# Designing a minibinder against an Oleaceae S-protein homolog

Target, an S-protein homolog from Oleaceae: MASKFCFSFLVLFLSLQFNISHARHKRSLPVIKFISALPKGSSPVIMNCKAGGYGRGSYTFKPVDNYLLKAVVNDTYYCLSTFGMKFTSVHAFDPARDKGHATIFWKVDLYGFSISYRNSSFKVDAPWESE

Starting binder: MTEEEEREFKAEYADKKFSRLIEVLEKNPNPKENPEAKKEAERYAKIIIRAIKELKEQGFPAYFKNYGASADEILAYLRSLLRELES

Here is the predicted structure of the unmutated complex.
């Protein structure tokens, strides 16, 4: 009788904790913040992004603009981007790379896309390519 | 997305940009004589070339289904177009 009650209560408690933990985990997708460091008067950056079967459309990124892209799926966000005649592709969000970070900062400048999780000490990731 | 899905997305992107290039050329039969049309055609051509070359380097040569053309045929056309625009 006592061990039956202890086991049933423990199973109910563990199930409840699992459901609470699972629900919280589902809601922890990052924000991707694009920060322009382009000179005033530069050509716009145009990004075309996709994540799994979910298209995000085309985004025009002007000098001094910030653009927020809220992740809605826990999958790689892949962007094909142009700056004038220059081209690059960038994994704007990569679940393995970006694990544990609420915000992914992308500095966009004349050299390409640079990543940081602290909005400082950016590291070049996707340089512009020319033909 | 998988790497295959990323390549497919890039191939579709290149096909769409080629259609936009054709629209520019249809509206501007003599693009050398219109600086804005020339610049836009050069821009599209260079972007498409870059996308195609990246796909080829990955072993996934794009096929331009709406034009019945291989990636190599499209590259040859675009390079010829750029030479003409610069002449």
């Amino acid at each position: 009788m006592a061990s039956k009650f202890c086991f049933s209560f423990l199973v109910l408690f563990l199930s409840l904790q699992f459901n609470i933990s699972h629900a919280r985990h589902k809601r922890s997708l990052p924000v991707i913040k694009f920060i322009s460091a382009l000179p005033k008067g530069s050509s716009p950056v145009i990004m075309n992004c996709k994540a799994g079967g979910y298209g995000r459309g085309s985004y025009t990124f002007k000098p001094v603009d910030n653009y927020l892209l809220k992740a809605v799926v826990n999958d790689t966000y892949y962007c094909l981007s142009t700056f004038g005649m220059k081209f690059t592709s960038v994994h704007a969000f990569d679940p393995a790379r970006d694990k544990g970070h609420a915000t992914i900062f992308w500095k966009v400048d004349l050299y390409g896309f640079s990543i940081s999780y602290r909005n400082s000490s950016f590291k070049v990731d996707a340089p512009w390519e020319s033909e | 997305m998988t790497e295959e899905e990323e390549r497919e997305f890039k191939a579709e992107y290149a096909d769409k940009k080629f259609s936009r290039l054709i629209e520019v050329l249809e509206k501007n039969p003599n693009p050398k004589e219109n600086p804005e049309a020339k610049k836009e055609a050069e821009r599209y051509a260079k972007i498409i070339i870059r996308a195609i070359k990246e796909l080829k380097e990955q072993g996934f040569p794009a096929y331009f289904k709406n034009y019945g053309a291989s990636a190599d045929e499209i590259l040859a056309y675009l390079r010829s177009l750029l030479r003409e625009l610069e002449s």

Every structure here, like every gain, loss or tie in binding, is computed rather than measured.

## Both helices and the target's strands

Q: Is the F9Y/Y13F/A51I mutant predicted to gain or lose affinity?

A: It gains, and becomes the parent. In helix 1, Tyr9 still lies against the target's Cys49, Lys50, Tyr78 and Leu80, and adds a hydrogen bond to the Asn48 backbone. Phe13 trades target Asn48 for Thr82, keeping Leu80 and Phe87. In helix 2, Ile51 presses on target Phe87, which alanine only grazed. A polar anchor and fuller nonpolar packing could both help, but no edit is isolated.

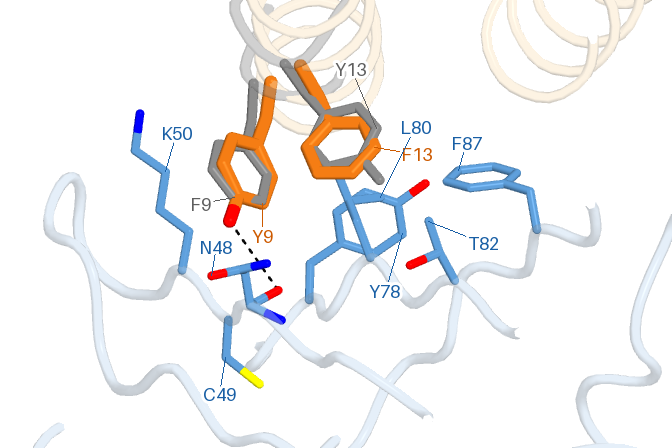
F9Y and Y13F near target Asn48, Tyr78, Leu80 and Phe87, with old side chains gray, new ones orange and target residues blue. Each close-up shows one of several predicted models, with close polar atoms joined by dashes; the text follows the consensus of the predictions, so the two can differ.

Q: Is E6Q/R50V/E54H expected to enhance or reduce affinity?

A: Neither, so the parent stays. Gln6 preserves glutamate's hydrogen bond to target His91. Val50 gives up arginine's salt bridge to target Glu131 but adds contact with Ser130, while His54 slips off target Phe87. That bridge may be dispensable, or the edits may offset one another.

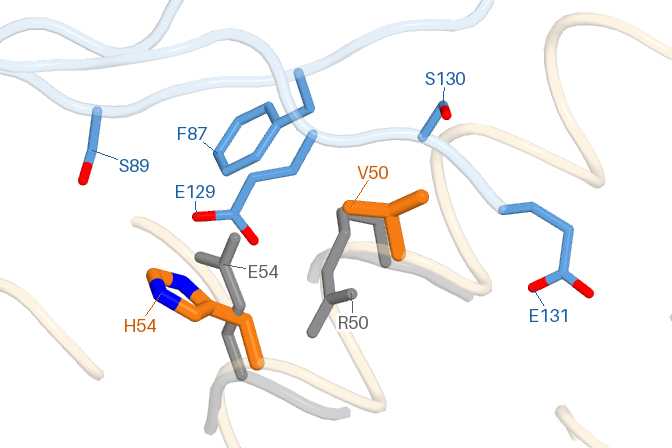
R50V and E54H near target Phe87, Ser89 and Glu129 to Glu131.

Q: Does R43M/K53R/E54Y leave predicted binding better or worse?

A: Far worse. Along helix 2, Met43 keeps target Gly84 but loses Met85, and neither Arg53 nor Tyr54 makes lasting contact. Target Glu131 loses its salt bridges from both positions 50 and 53, a plausible cost.

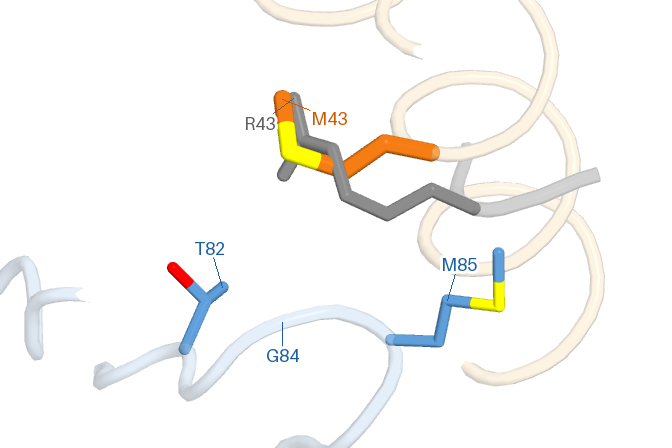
R43M near target Thr82, Gly84 and Met85.

## The binder's N terminus and position 9

Q: What is the call on M1L/I49Y/R50H: keep, cut or indifferent?

A: Cut; modelled binding worsens. Leu1 adds contacts with the target's Thr76 and Tyr78. However, Tyr49 loses isoleucine's contact with target Glu131, and His50 swaps the Glu131 salt bridge for a hydrogen bond to Glu129. Losses at the target's tail may outweigh the additions.

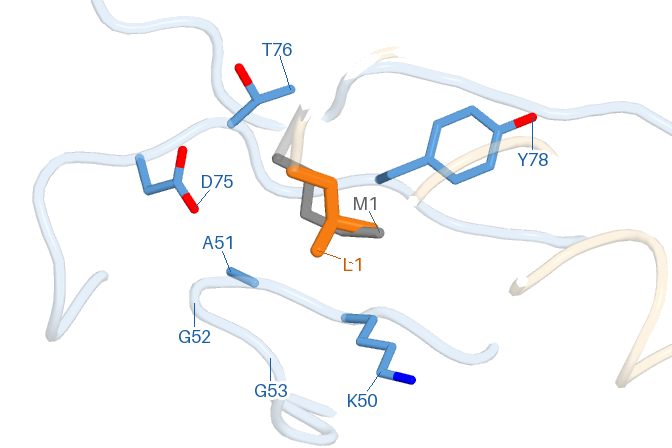
M1L near target Lys50, Ala51, Asp75, Thr76 and Tyr78.

Q: Would M1R/Y9W/R43S count as affinity-maturing?

A: No, predicted affinity erodes sharply. Arg1 loses methionine's packing and its backbone hydrogen bond to target Asp75. Trp9 covers tyrosine's patch without bonding to target Asn48, and the shorter Ser43 no longer touches target Gly84. Any of these could contribute.

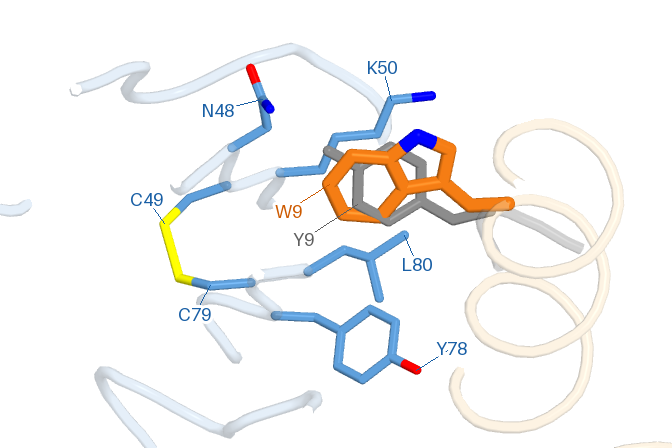
Y9W near target Asn48, Lys50, Tyr78 and Leu80.

Q: Does Y9W/R50K/I51P undermine what the parent does well?

A: Yes, computed binding weakens. The binder shifts, and Trp9 again lacks the bond to target Asn48. Lys50 pairs with target Glu129 instead of Glu131, while Pro51 moves from target Phe87 to Leu80. Proline, lacking a backbone NH, may distort helix 2.

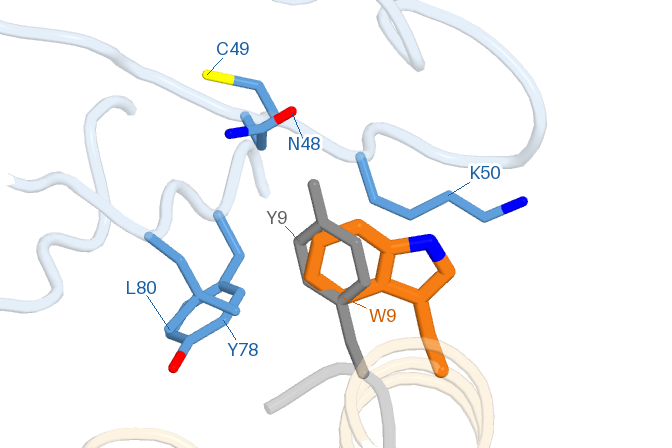
Y9W beside target Asn48, Cys49, Lys50, Tyr78 and Leu80.

Q: Does Y9E gain or lose predicted affinity?

A: It loses heavily, and the mutant cannot be placed reliably on the target. Glutamate probably cannot replace an aromatic ring's broad packing against the target's Cys49, Tyr78 and Leu80, and burying its charge would be costly.

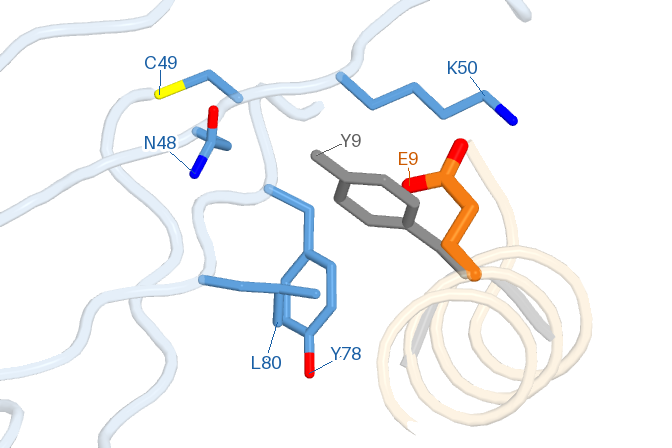
Y9E laid onto the parent's pose, near target Asn48, Tyr78 and Leu80.

## Helix 2 around target Met85

Q: Is R43K/K46E/I47Q expected to raise or lower affinity?

A: To lower it greatly. In the parent, all three positions touch target Met85; in the shifted mutant, none holds any target contact. Gln47 makes a nonpolar contact point polar, and Glu46 may repel target Glu131, which lysine lay against.

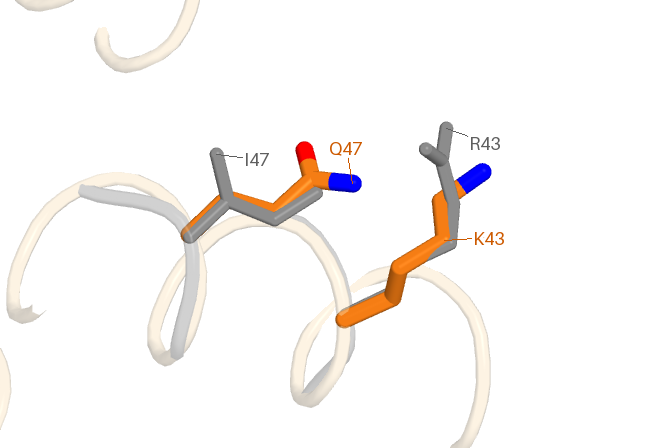
I47Q and R43K, with the old binder laid onto the new pose and no target residue close enough to draw.

Q: Is Y9W/I47Y/I49R modelled to bind better or worse than the parent?

A: Much worse, with no trustworthy binding arrangement. The edits replace Tyr9 and two isoleucines that touch the target's Thr82, Met85 and Glu131. The larger side chains may crowd the interface, but there are no reliable contacts to show this.

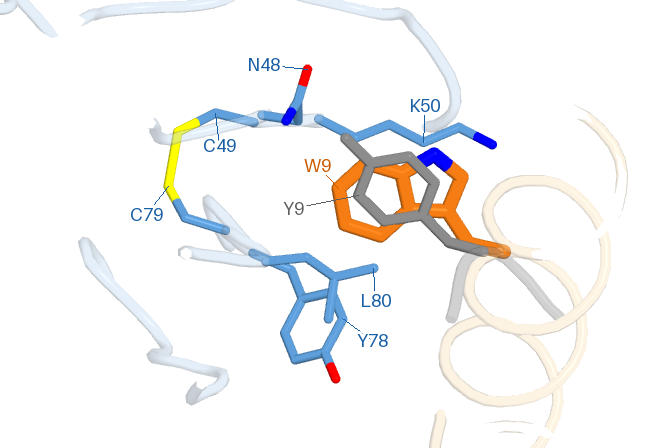
Y9W with target Asn48, Lys50, Tyr78 and Leu80.

## Helix 1 around target Tyr78

Q: Keep, cut or indifferent on M1I/E6R/E12S?

A: Cut; predicted binding falls steeply. The binder sits differently, with all three positions off the target. Glu12 only brushed target Lys50, so the likelier costs are Met1's contacts and Glu6's hydrogen bond to target His91, where arginine reverses the charge.

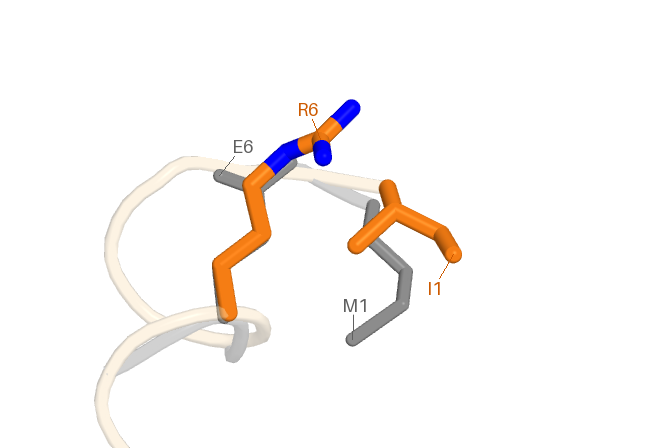
M1I and E6R, with the old binder laid onto the new pose and no target residue within drawing range.

Q: Would K10F mature affinity?

A: No, modelled affinity drops greatly. Lys10 hydrogen-bonds to target Tyr78, which phenylalanine's side chain cannot do. The binder adopts another orientation, with Phe10 against the target's Ile46, Asn48 and Leu80 to Thr82. These new contacts apparently do not compensate.

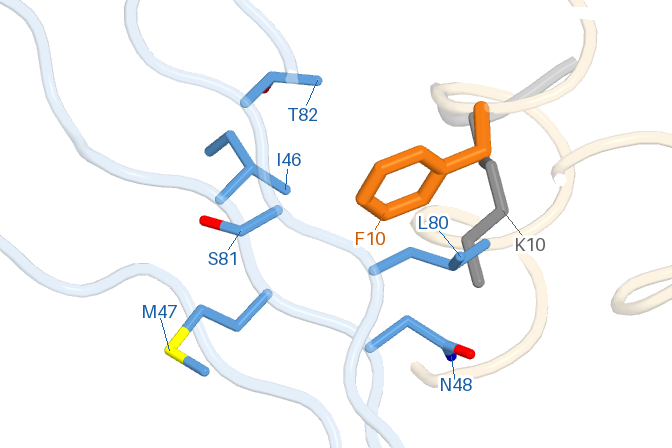
K10F near target Ile46, Asn48, Leu80 and Thr82, with the old binder laid onto the new pose.

## Position 50 and the helix 1 contacts

Q: Does R50I undermine the parent's predicted binding?

A: No, it builds on it, and this mutant becomes the parent. Ile50 forfeits the salt bridge to target Glu131 but still touches Phe87, Glu129 and Glu131, and adds Ser130. The binder's Lys53 keeps its own bridge to Glu131. A compact, β-branched, nonpolar side chain seems to suit this spot, consistent with the tolerated Val50 mutant.

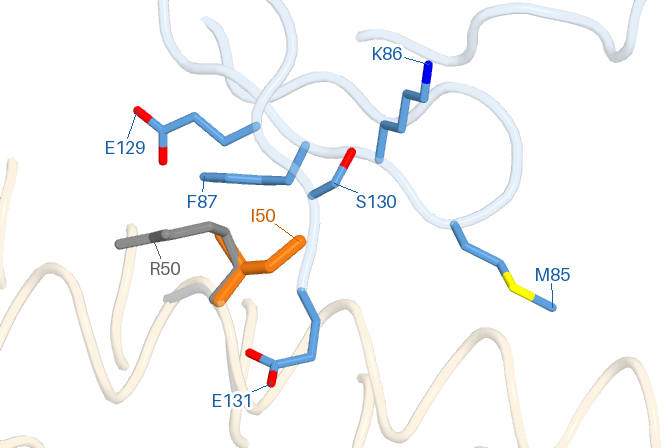
R50I near target Phe87, Glu129, Ser130 and Glu131.

Q: Is K10M predicted to gain or lose affinity?

A: It loses a great deal, and no dependable complex emerges. Methionine resembles lysine in shape but lacks the charged amine that bonds to target Tyr78. Together with K10F, this suggests that the polar tip matters.

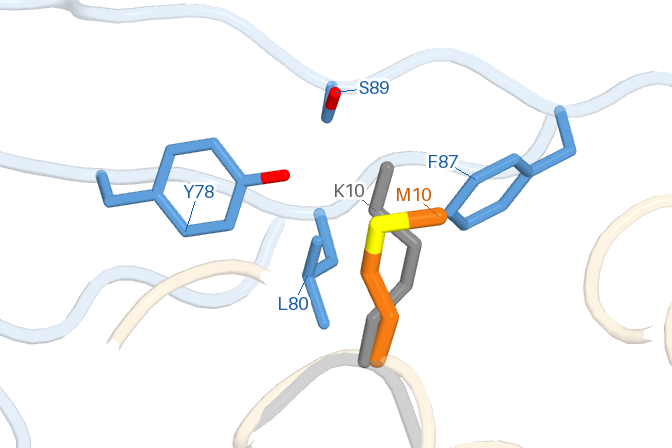
K10M laid onto the parent's pose, near target Tyr78, Leu80 and Phe87.

Q: Is M1Y/Y9W/E54V expected to be enhancing or reducing?

A: Strongly reducing. Tyr1 merely skims target Asp75, and Trp9 forgoes the bond to target Asn48. Val54 settles against target Glu129, but the binder's Lys46 and Lys53 lose their hold on Glu131. Both ends of the interface appear to suffer.

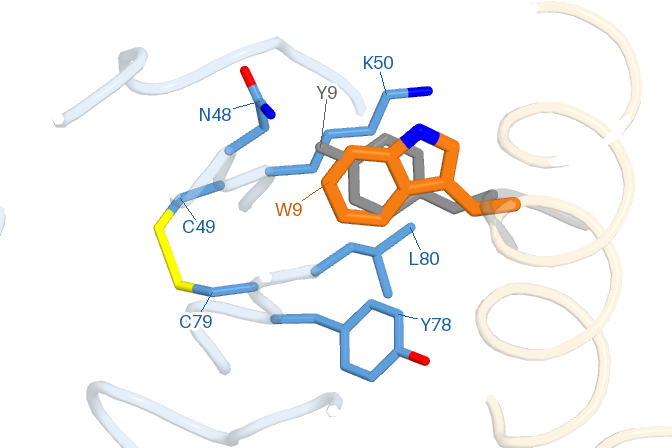
Y9W among target Asn48, Cys49, Lys50, Tyr78 and Leu80.

Q: Does E6Q/F13H/I50L leave computed binding better or worse?

A: Far worse. The binder lies differently, and all three positions disengage. Gln6 was tolerated in an earlier mutant, so suspicion falls on His13, more polar than the ring that covered target Leu80 and Phe87, and on Leu50, which branches farther from the backbone than isoleucine.

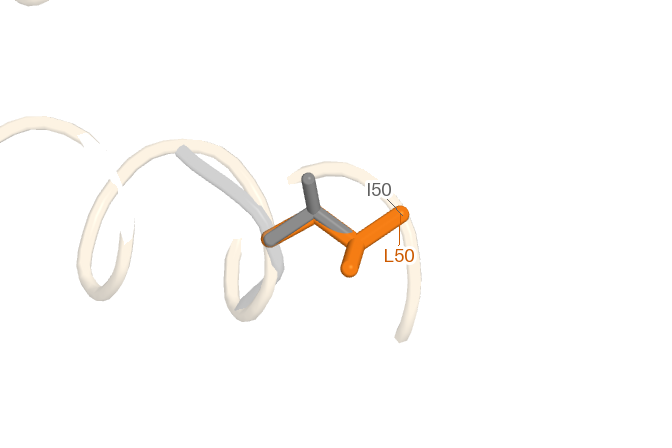
I50L, with the old binder laid onto the new pose and no target residue near enough to draw.

## Helix 2 and the target's C-terminal loop

Q: What is the call on I50M: keep, cut or indifferent?

A: Cut; predicted binding is much weaker. Met50 retains the target's Phe87, Glu129 and Ser130 but loses Glu131, and the binder's Lys10 loses its bond to target Tyr78. Being nonpolar seems insufficient here without the right shape.

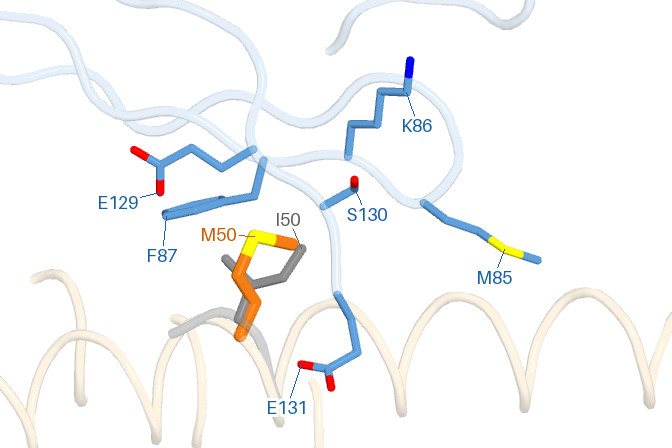
I50M near target Phe87 and Glu129 to Glu131.

Q: Would I50Q be affinity-maturing?

A: No, computed affinity erodes severely. Gln50 touches the target's Phe87 and Glu129 but lets go of Ser130 and Glu131. Flexible and polar, it probably fills this site less snugly than isoleucine.

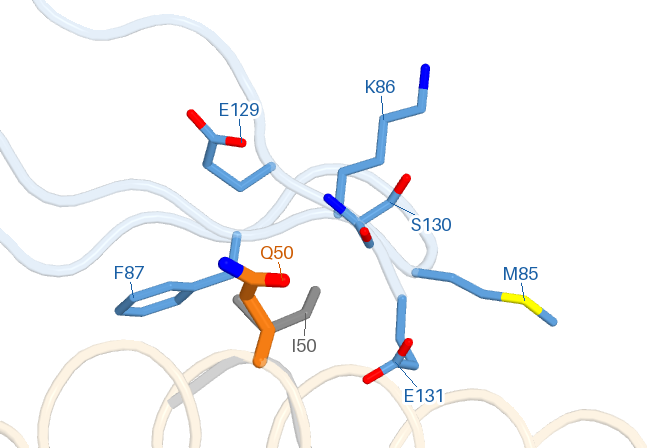
I50Q beside target Phe87 and Glu129 to Glu131.

Q: Does K53Y undermine the parent's predicted binding?

A: Yes, severely. Uncharged Tyr53 cannot preserve lysine's salt bridge to target Glu131 and only grazes target Lys50. With isoleucine at binder position 50, this was Glu131's only bridge to the binder, which may explain the size of the loss.

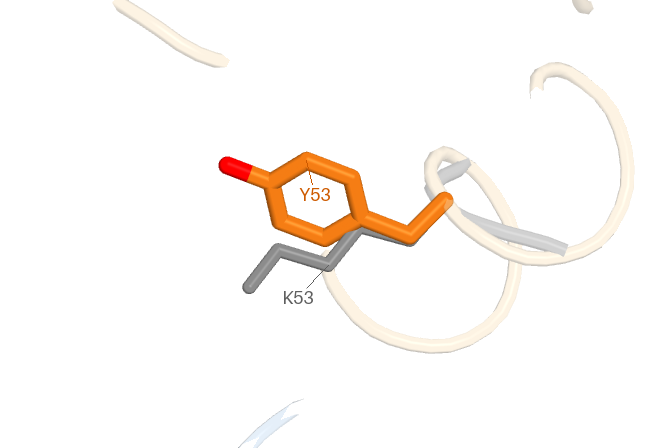
K53Y, with the old binder laid onto the new pose and no target residue close enough to show.

## The whole interface

The best design carries F9Y/Y13F/R50I/A51I. It has a confidently modelled interface and is predicted to bind far better than the starting binder.

Final binder: MTEEEEREYKAEFADKKFSRLIEVLEKNPNPKENPEAKKEAERYAKIIIIIIKELKEQGFPAYFKNYGASADEILAYLRSLLRELES

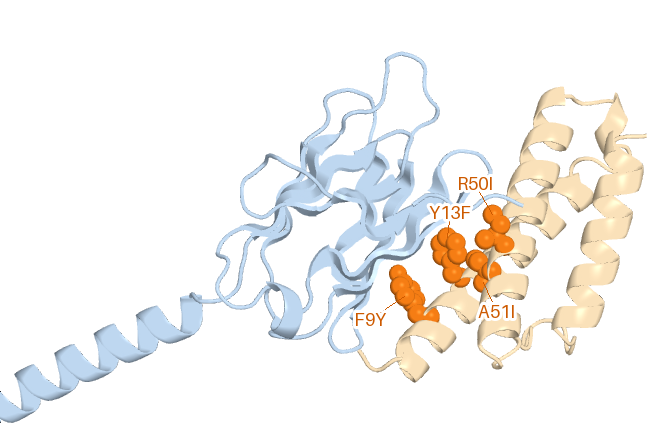
The final complex, with the target pale blue, the binder pale orange and the side chains that differ from the start as orange spheres.

Along the target's strands, the predictions favor nonpolar packing with a few polar anchors. Binder position 9 wants tyrosine, covering target Tyr78 and Leu80 while bonding to the Asn48 backbone, and position 10 wants lysine's amine for Tyr78. The binder's Phe13, Ile47 and Ile51 cover the target's Leu80, Thr82, Met85 and Phe87, while Met1 and Glu6 reach target Asp75 and His91, though these positions are never edited alone.

At the target's tail, the predictions favor β-branched isoleucine at binder position 50 and positively charged lysine at 53, paired with Glu131. They disfavor glutamate at 9, nonpolar replacements at 10, methionine or glutamine at 50, and tyrosine at 53. Tryptophan at 9 and proline at 51 also look unpromising, although they appear only alongside other edits.